# Mutating a minibinder against a TfoX/Sxy family protein

The target is a TfoX/Sxy family protein from Xanthomonadales.

Target sequence: MATDLSFVEFISEQAALGARISHKKMFGEYAIYVDTKMVGLACDNSLFVKPAAMTSDLTAGFPVRAPYPGGKPHPVVDELLDEPDRLRQLLLATAACMPEPKLRAPKKTTKSKRSVSTTV

Starting binder: DSSEIAILIRMIITLIKDLAEENPEFRDLLKKLEAAESEKELKRTVKNILKHNYKLIVEHLDDDDEVEFFKDLVKSLFKLIDSQ

In silico complex, binder last:
Amino acid sequence: MATDLSFVEFISEQAALGARISHKKMFGEYAIYVDTKMVGLACDNSLFVKPAAMTSDLTAGFPVRAPYPGGKPHPVVDELLDEPDRLRQLLLATAACMPEPKLRAPKKTTKSKRSVSTTV
Amino acid sequence: DSSEIAILIRMIITLIKDLAEENPEFRDLLKKLEAAESEKELKRTVKNILKHNYKLIVEHLDDDDEVEFFKDLVKSLFKLIDSQ
């Protein structure tokens, strides 16, 4: 079980949101972000969109299942990948309902050199 | 349940592999996972790694989304293993 990067790239291509859509690798799967808010997960090469009361009409009729064992059930919207305008509408509406993520201090990549800070 | 446990274990192994690429302190943990020779041994090894290295792993996650995802996976895995 895992998600191919090519599937995530296809989501981005079909959504046509340019720099507004991005992704982050999450333990073999991908989190999908629009306007810096997590709108869903790509898991097992399926697109799971976060459920919200305000988007319930947009996700009505799609299968609902957990993206991973014990996870919260999400609408599975793979069929919208062939309907770019509807996909984009759903992702934007979902982002409007989501909180800003709280960032942690940036992690450095594995480096052997020490950084010297010149700031106070 | 067995297939669900296997899914969660694979996700945790993937996390440890990704961490070990960037952080040498996880390479010994990856070796322990690779040394497991049965499903039973692998379950025990993963559970022990998570119990003893939870804080270390969380410290190496980038944001609260990753942390919440990790917590969710660990909680689900322990619940499923403990229900067997």

All structures here are predicted, and each effect on binding is a computed judgment of the modelled interface, not a measurement.

## 1. E22L

Q: What does E22L, in helix 1 of the starting binder, do?

A: Predicted binding is essentially unchanged. Neither glutamate nor leucine makes a lasting contact with the target, which probably explains the tolerance. The starting design remains the reference, the best so far, on which each new mutant is built.

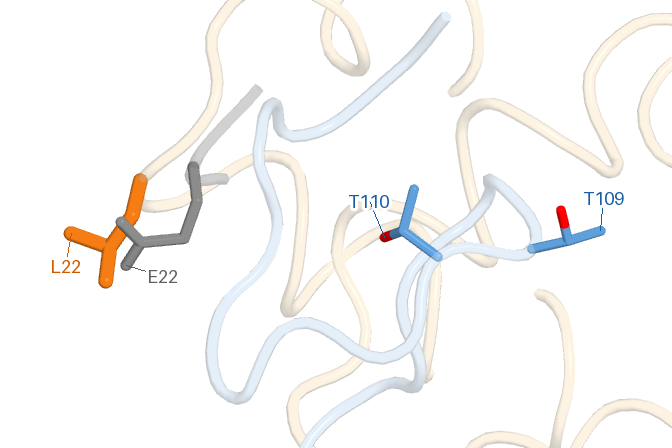
E22L near target T109 and T110, with the old side chain gray, the new one orange and target residues blue. The close-ups each come from a single predicted structure, whose polar contacts are dashed; only those that persist from model to model count as bonds in the text.

## 2. D64E/F70R

Q: How does D64E/F70R, in helix 4, compare with the reference?

A: Computed binding goes down sharply. E64 keeps the backbone hydrogen bond to target K102, and R70 still lies against target F27, but binder D18 and D65 lose their bonds to target K25 and Y33. A charge beside F27 may be costly, though neither mutation is tested alone.

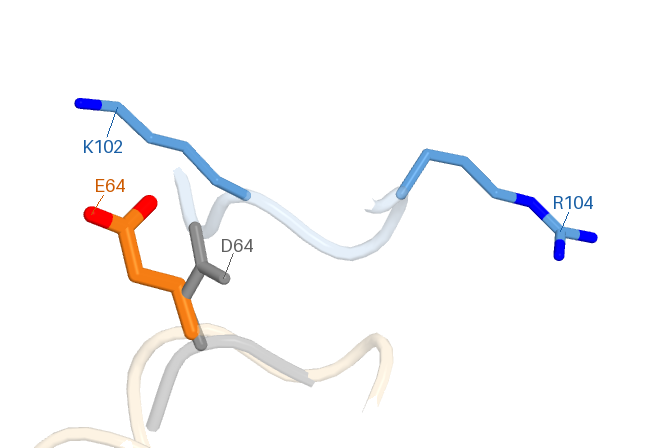
D64E with target K102 and R104.

## 3. D62Y/S76I

Q: What follows from D62Y/S76I, in the loop before helix 4 and in that helix?

A: Predicted affinity holds steady. Y62 gives up the salt bridge to target K24, while I76 trades a hydrogen bond to the backbone of target P69 for contact with Y68 and G70. Binder D18 and E66 also lose their salt bridges, so these polar links seem dispensable or compensated. The reference stays.

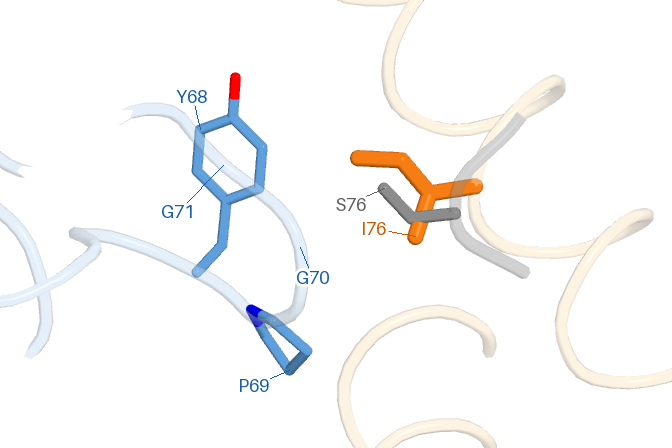
S76I with target Y68, P69, G70 and G71.

## 4. E4W

Q: What is the effect of E4W, near the start of helix 1?

A: Predicted binding is much weaker. Both side chains rest against target P69, and the contacts do not explain the loss.

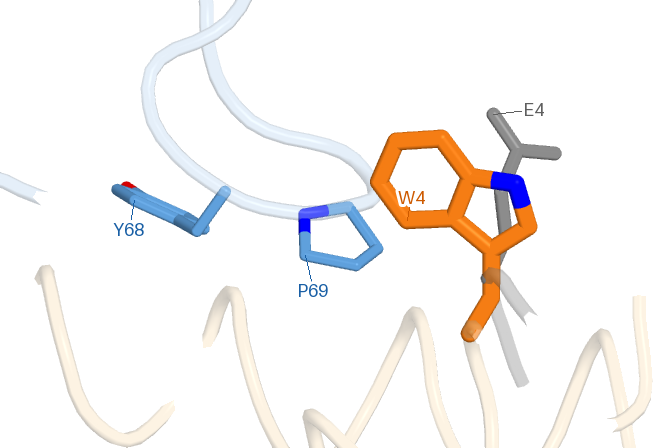
E4W with target Y68 and P69.

## 5. L61Y

Q: How does the loop mutant L61Y fare?

A: It is computed to be unfavorable. Leucine touches target F27 and makes a backbone hydrogen bond to R104, whereas tyrosine meets M26 instead. Binder D65 and D72 lose their hydrogen bonds to target Y33 and Y68, suggesting that the larger ring disturbs the surrounding fit.

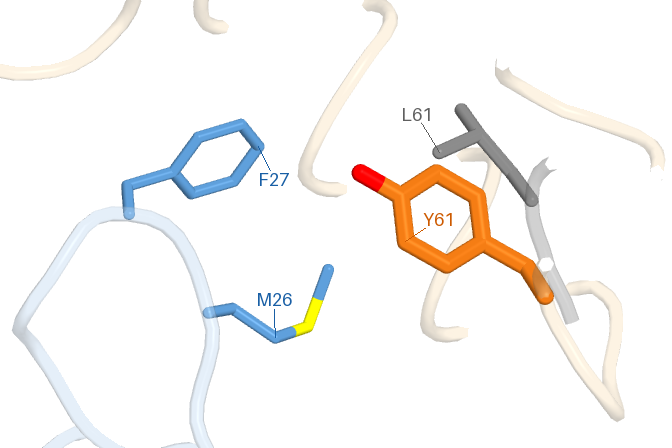
L61Y with target M26 and F27.

## 6. D65L

Q: What happens with D65L, early in helix 4?

A: Predicted affinity falls. Aspartate hydrogen-bonds to target Y33 and touches M38. Leucine keeps M38 and reaches P101, but its side chain cannot hydrogen-bond, and the new nonpolar contact apparently fails to make up for losing Y33.

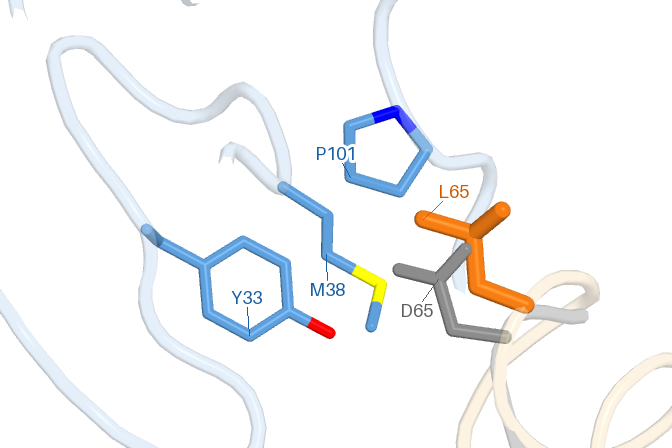
D65L with target Y33, M38 and P101.

## 7. E59R

Q: What does the charge reversal E59R, in helix 3, do?

A: Computed binding hardly moves, and the reference stands. A backbone hydrogen bond to target K107 gives way to glancing contact with R104 and K107. Charge seems to matter little at this peripheral position.

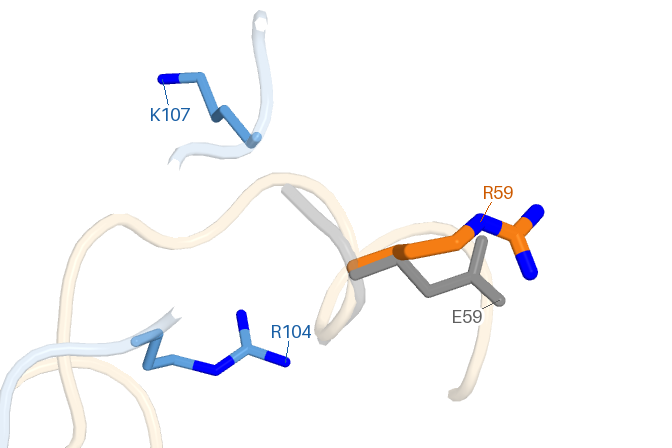
E59R with target R104 and K107.

## 8. M11H

Q: How does M11H, midway along helix 1, compare?

A: Predicted binding is weaker. Methionine lies against target Y68, while histidine leaves that ring, hydrogen-bonds to the backbone of F27 and touches E29. A flexible nonpolar chain may suit this spot better than a polar ring, even one that adds a hydrogen bond.

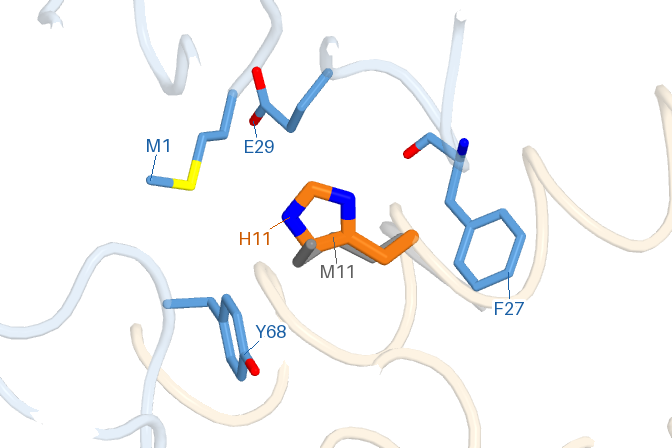
M11H with target M1, F27, E29 and Y68.

## 9. M11I/D63K

Q: What comes of M11I/D63K, in helix 1 and the loop?

A: Predicted affinity falls steeply. The branched I11 contacts target M1 and F27 instead of Y68. K63 touches target Y33 but cannot keep aspartate's salt bridge to K24. Either change could be responsible, and a new salt bridge from binder D64 to target R104 does not offset them.

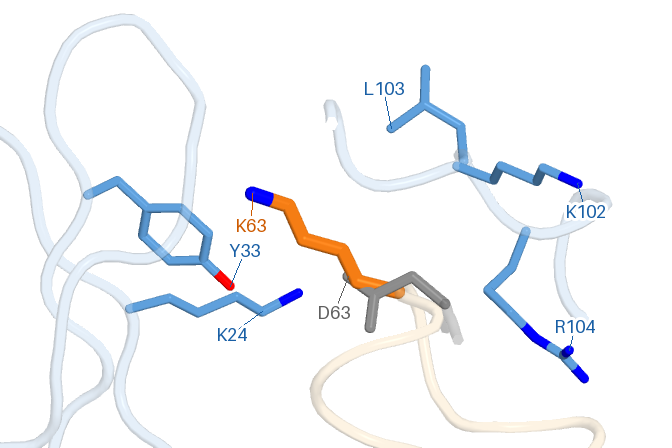
D63K with target K24, Y33, K102, L103 and R104.

## 10. R10Y/E66V

Q: How does R10Y/E66V, in helices 1 and 4, fare?

A: The pair is computed to be strongly unfavorable. Y10 makes fuller contact with target M1, while V66 meets M26 and F27 but forfeits the salt bridge to K24. The binder settles differently, and its D18 no longer pairs with target K25. The two mutations' effects cannot be separated.

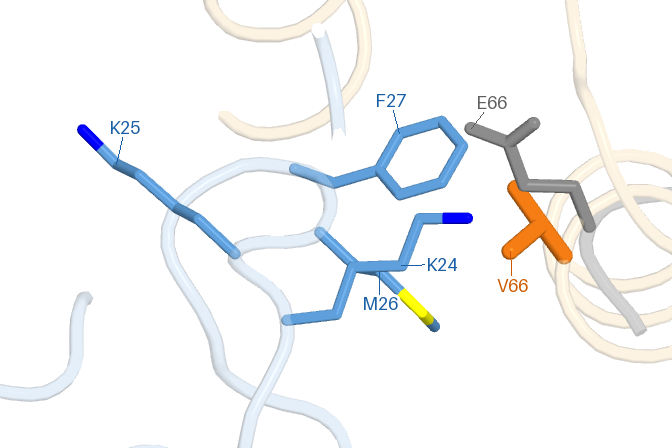
E66V with target K24, K25, M26 and F27.

## 11. L15G

Q: What is the effect of L15G, in helix 1?

A: Computed binding goes up, and this mutant becomes the reference. Leucine presses on target F27, which glycine only grazes. Binder F69 gains contact with target L41, and binder D63 switches from target K24 to a hydrogen bond with Y33. Glycine usually destabilizes helices, but removing bulk here may let the surfaces seat better.

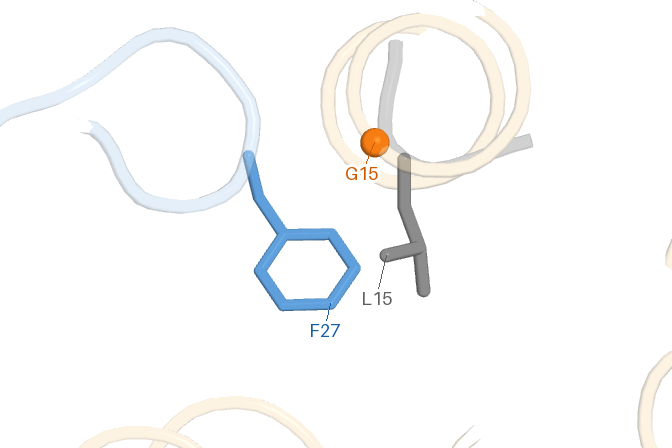
L15G with target F27.

## 12. E59N

Q: What does E59N, in helix 3, do on the L15G background?

A: Predicted binding is about the same, so it is not kept. E59 has no persistent target contact in this reference, while asparagine touches target K107. Binder D62 and D64 gain backbone hydrogen bonds to target R104 and K102, without evident benefit.

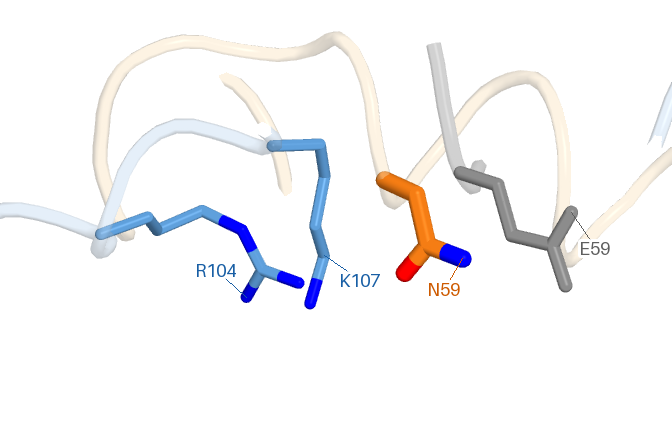
E59N with target R104 and K107.

## 13. M11W

Q: How does M11W, in helix 1, compare with the reference?

A: Computed binding goes down a long way. Tryptophan keeps target Y68 and adds E29 and C43, but binder F69 loses target L41 and binder L73 loses target F27. The bulky ring may push helix 4 off its nonpolar contacts. Together with histidine, it suggests that methionine's shape matters.

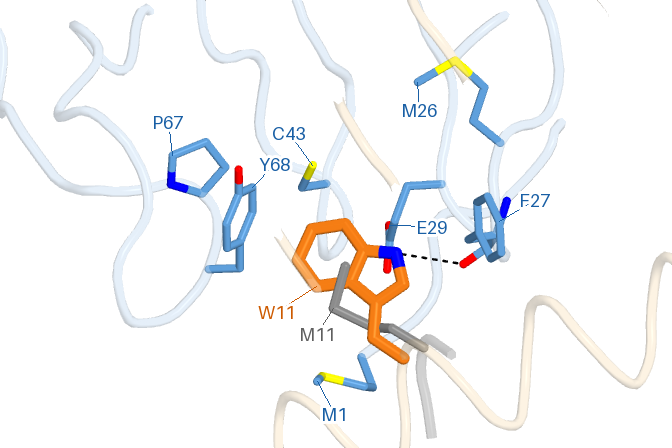
M11W with target M26, F27, E29, C43 and Y68.

## 14. D62A

Q: What follows from D62A, in the loop?

A: Predicted affinity is level with the reference, which stays. Alanine drops the salt bridge to target K24 and only brushes R104. Binder D63 pairs with K24 instead, so a neighboring acid may cover the loss.

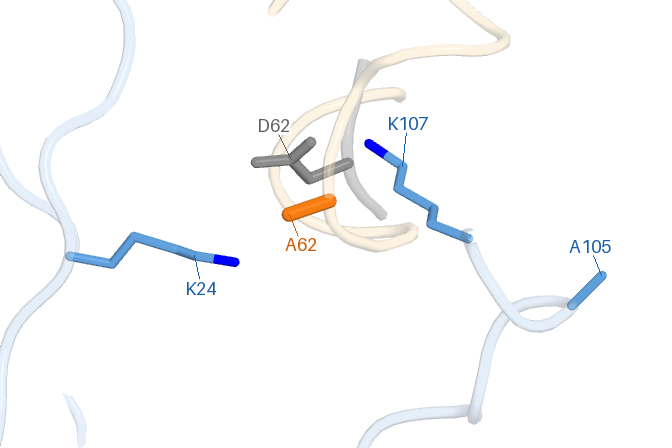
D62A with target K24, A105 and K107.

## 15. D63N/F69M

Q: What happens with D63N/F69M, in the loop and helix 4?

A: Predicted binding is stronger, and both mutations join L15G in the reference. N63 preserves the hydrogen bond to target Y33. M69 retains target M26, F27 and Y68, exchanging L41 for E29. Binder M11 and E66 gain contact with target F27, and binder D65 bonds to target Y33 again. Flexible methionine may allow a closer fit, but neither mutation can be credited alone.

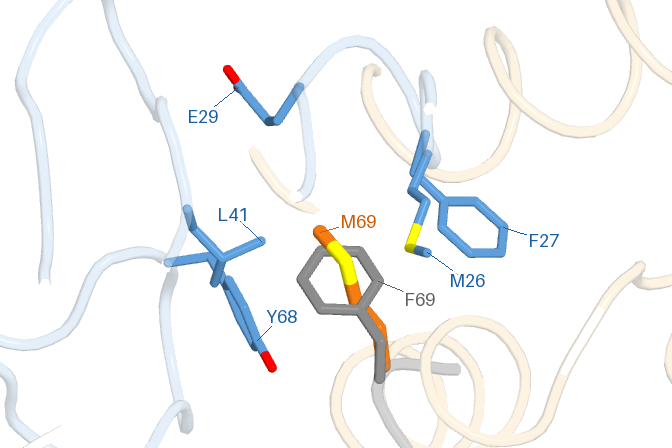
F69M with target M26, F27, E29, L41 and Y68.

## 16. E4A/F70K

Q: How does E4A/F70K, in helices 1 and 4, fare?

A: Predicted affinity falls markedly. A4 still touches target P69, and K70 meets M26 and F27. The binder moves, however, taking its L61 off target F27 and its N63 off target Y33. As with F70R, a charge beside F27 is a plausible cause, but position 4 has also proved sensitive.

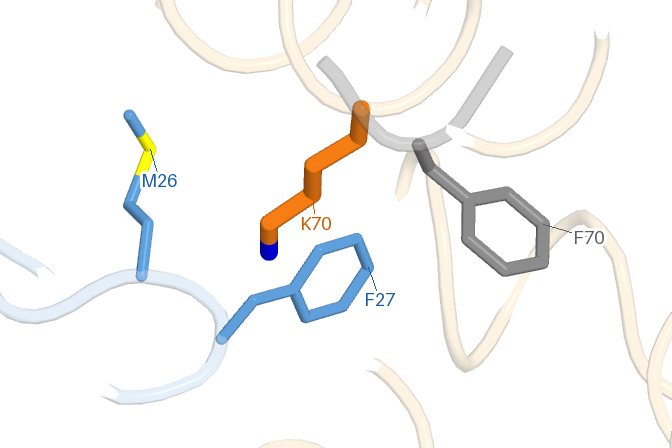
F70K with target M26 and F27.

## 17. D72E

Q: What does D72E, in helix 4, do?

A: It is computed to be neutral and is not carried forward. Glutamate lies less closely against target Y68 but keeps the hydrogen bond to it, suggesting that either acid can serve.

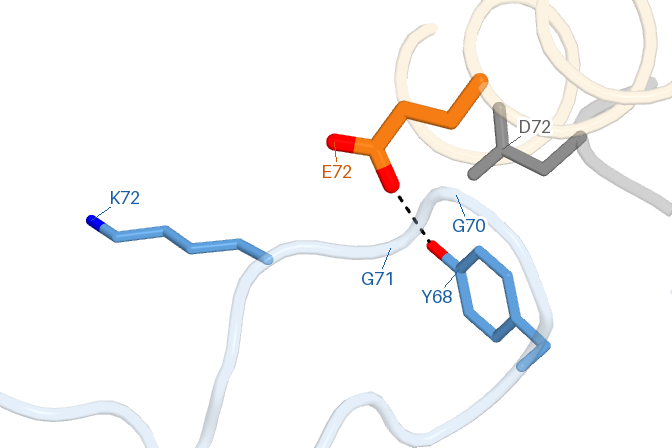
D72E with target Y68, G70, G71 and K72.

## 18. I12T/E66I

Q: How does I12T/E66I, in helices 1 and 4, compare?

A: Computed binding goes down. T12 loses a faint contact with target F27. I66 touches target K24, M26 and F27 but cannot form a salt bridge. The binder is repositioned, and its L73 leaves target Y68. This echoes E66V, hinting that branched nonpolar residues fit poorly here, though both come with a second mutation.

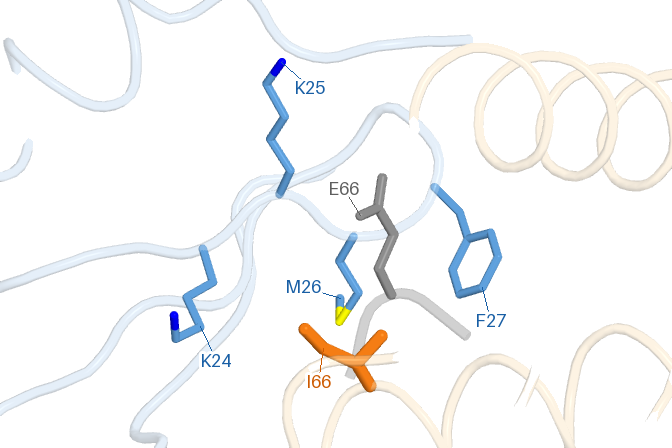
E66I with target K24, K25, M26 and F27.

## 19. D62N/M69E

Q: What comes of D62N/M69E, in the loop and helix 4?

A: Predicted binding is far weaker. N62 exchanges the salt bridge to target K24 for a backbone hydrogen bond with R104. E69 loses target F27 and brings a negative charge close to target E29. Since position 62 tolerates alanine, repulsion and lost nonpolar contact at 69 are the likelier cause.

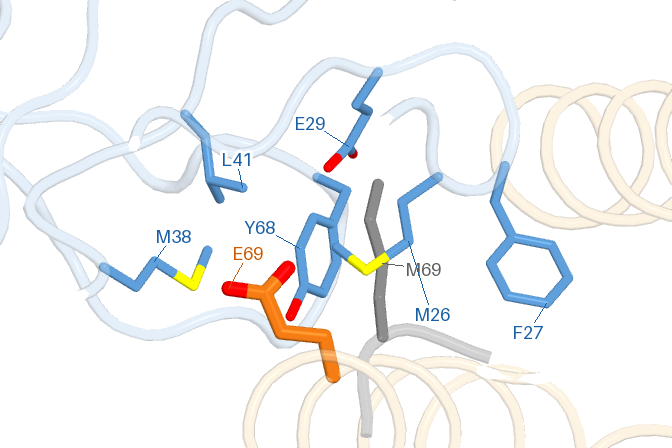
M69E with target M26, F27, E29 and Y68.

## The best design and what the target wants

The best design overall is L15G/D63N/F69M, with a confidently modelled interface and stronger predicted binding than the start.

Final binder: DSSEIAILIRMIITGIKDLAEENPEFRDLLKKLEAAESEKELKRTVKNILKHNYKLIVEHLDNDDEVEMFKDLVKSLFKLIDSQ

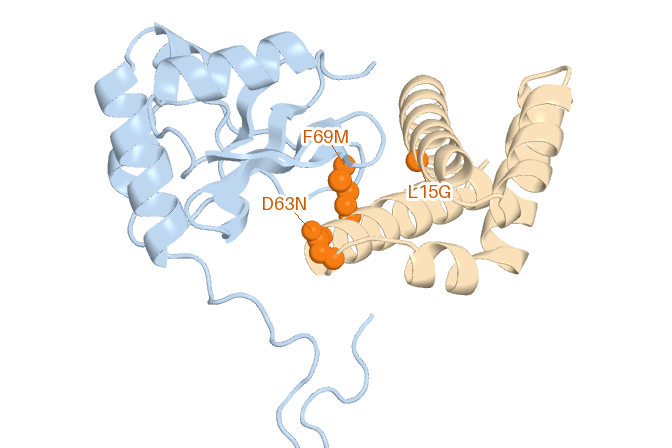
The final complex, with the target pale blue, the binder pale orange and side chains that differ from the start as orange spheres.

The predictions favor a nonpolar core around target M26, F27 and Y68, supplied by binder M11, L61, M69, F70 and L73. They prefer methionine at 11, leucine over tyrosine at 61, and glycine over leucine at 15. Methionine at 69 is favored in combination with asparagine at 63.

Around that core, they favor binder side chains that can hydrogen-bond: N63 and D65 for target Y33, and either acid at 72 for target Y68. Binder E66, which pairs with target K24, and E4, beside target P69, are best retained. Binder positions 22, 59 and 62 appear permissive.

The predictions argue against tryptophan at binder positions 4 and 11, histidine at 11 and leucine at 65. On the less certain evidence of paired mutations, they also disfavor a positive charge at 63 or 70, an acid at 69 and branched nonpolar residues at 66.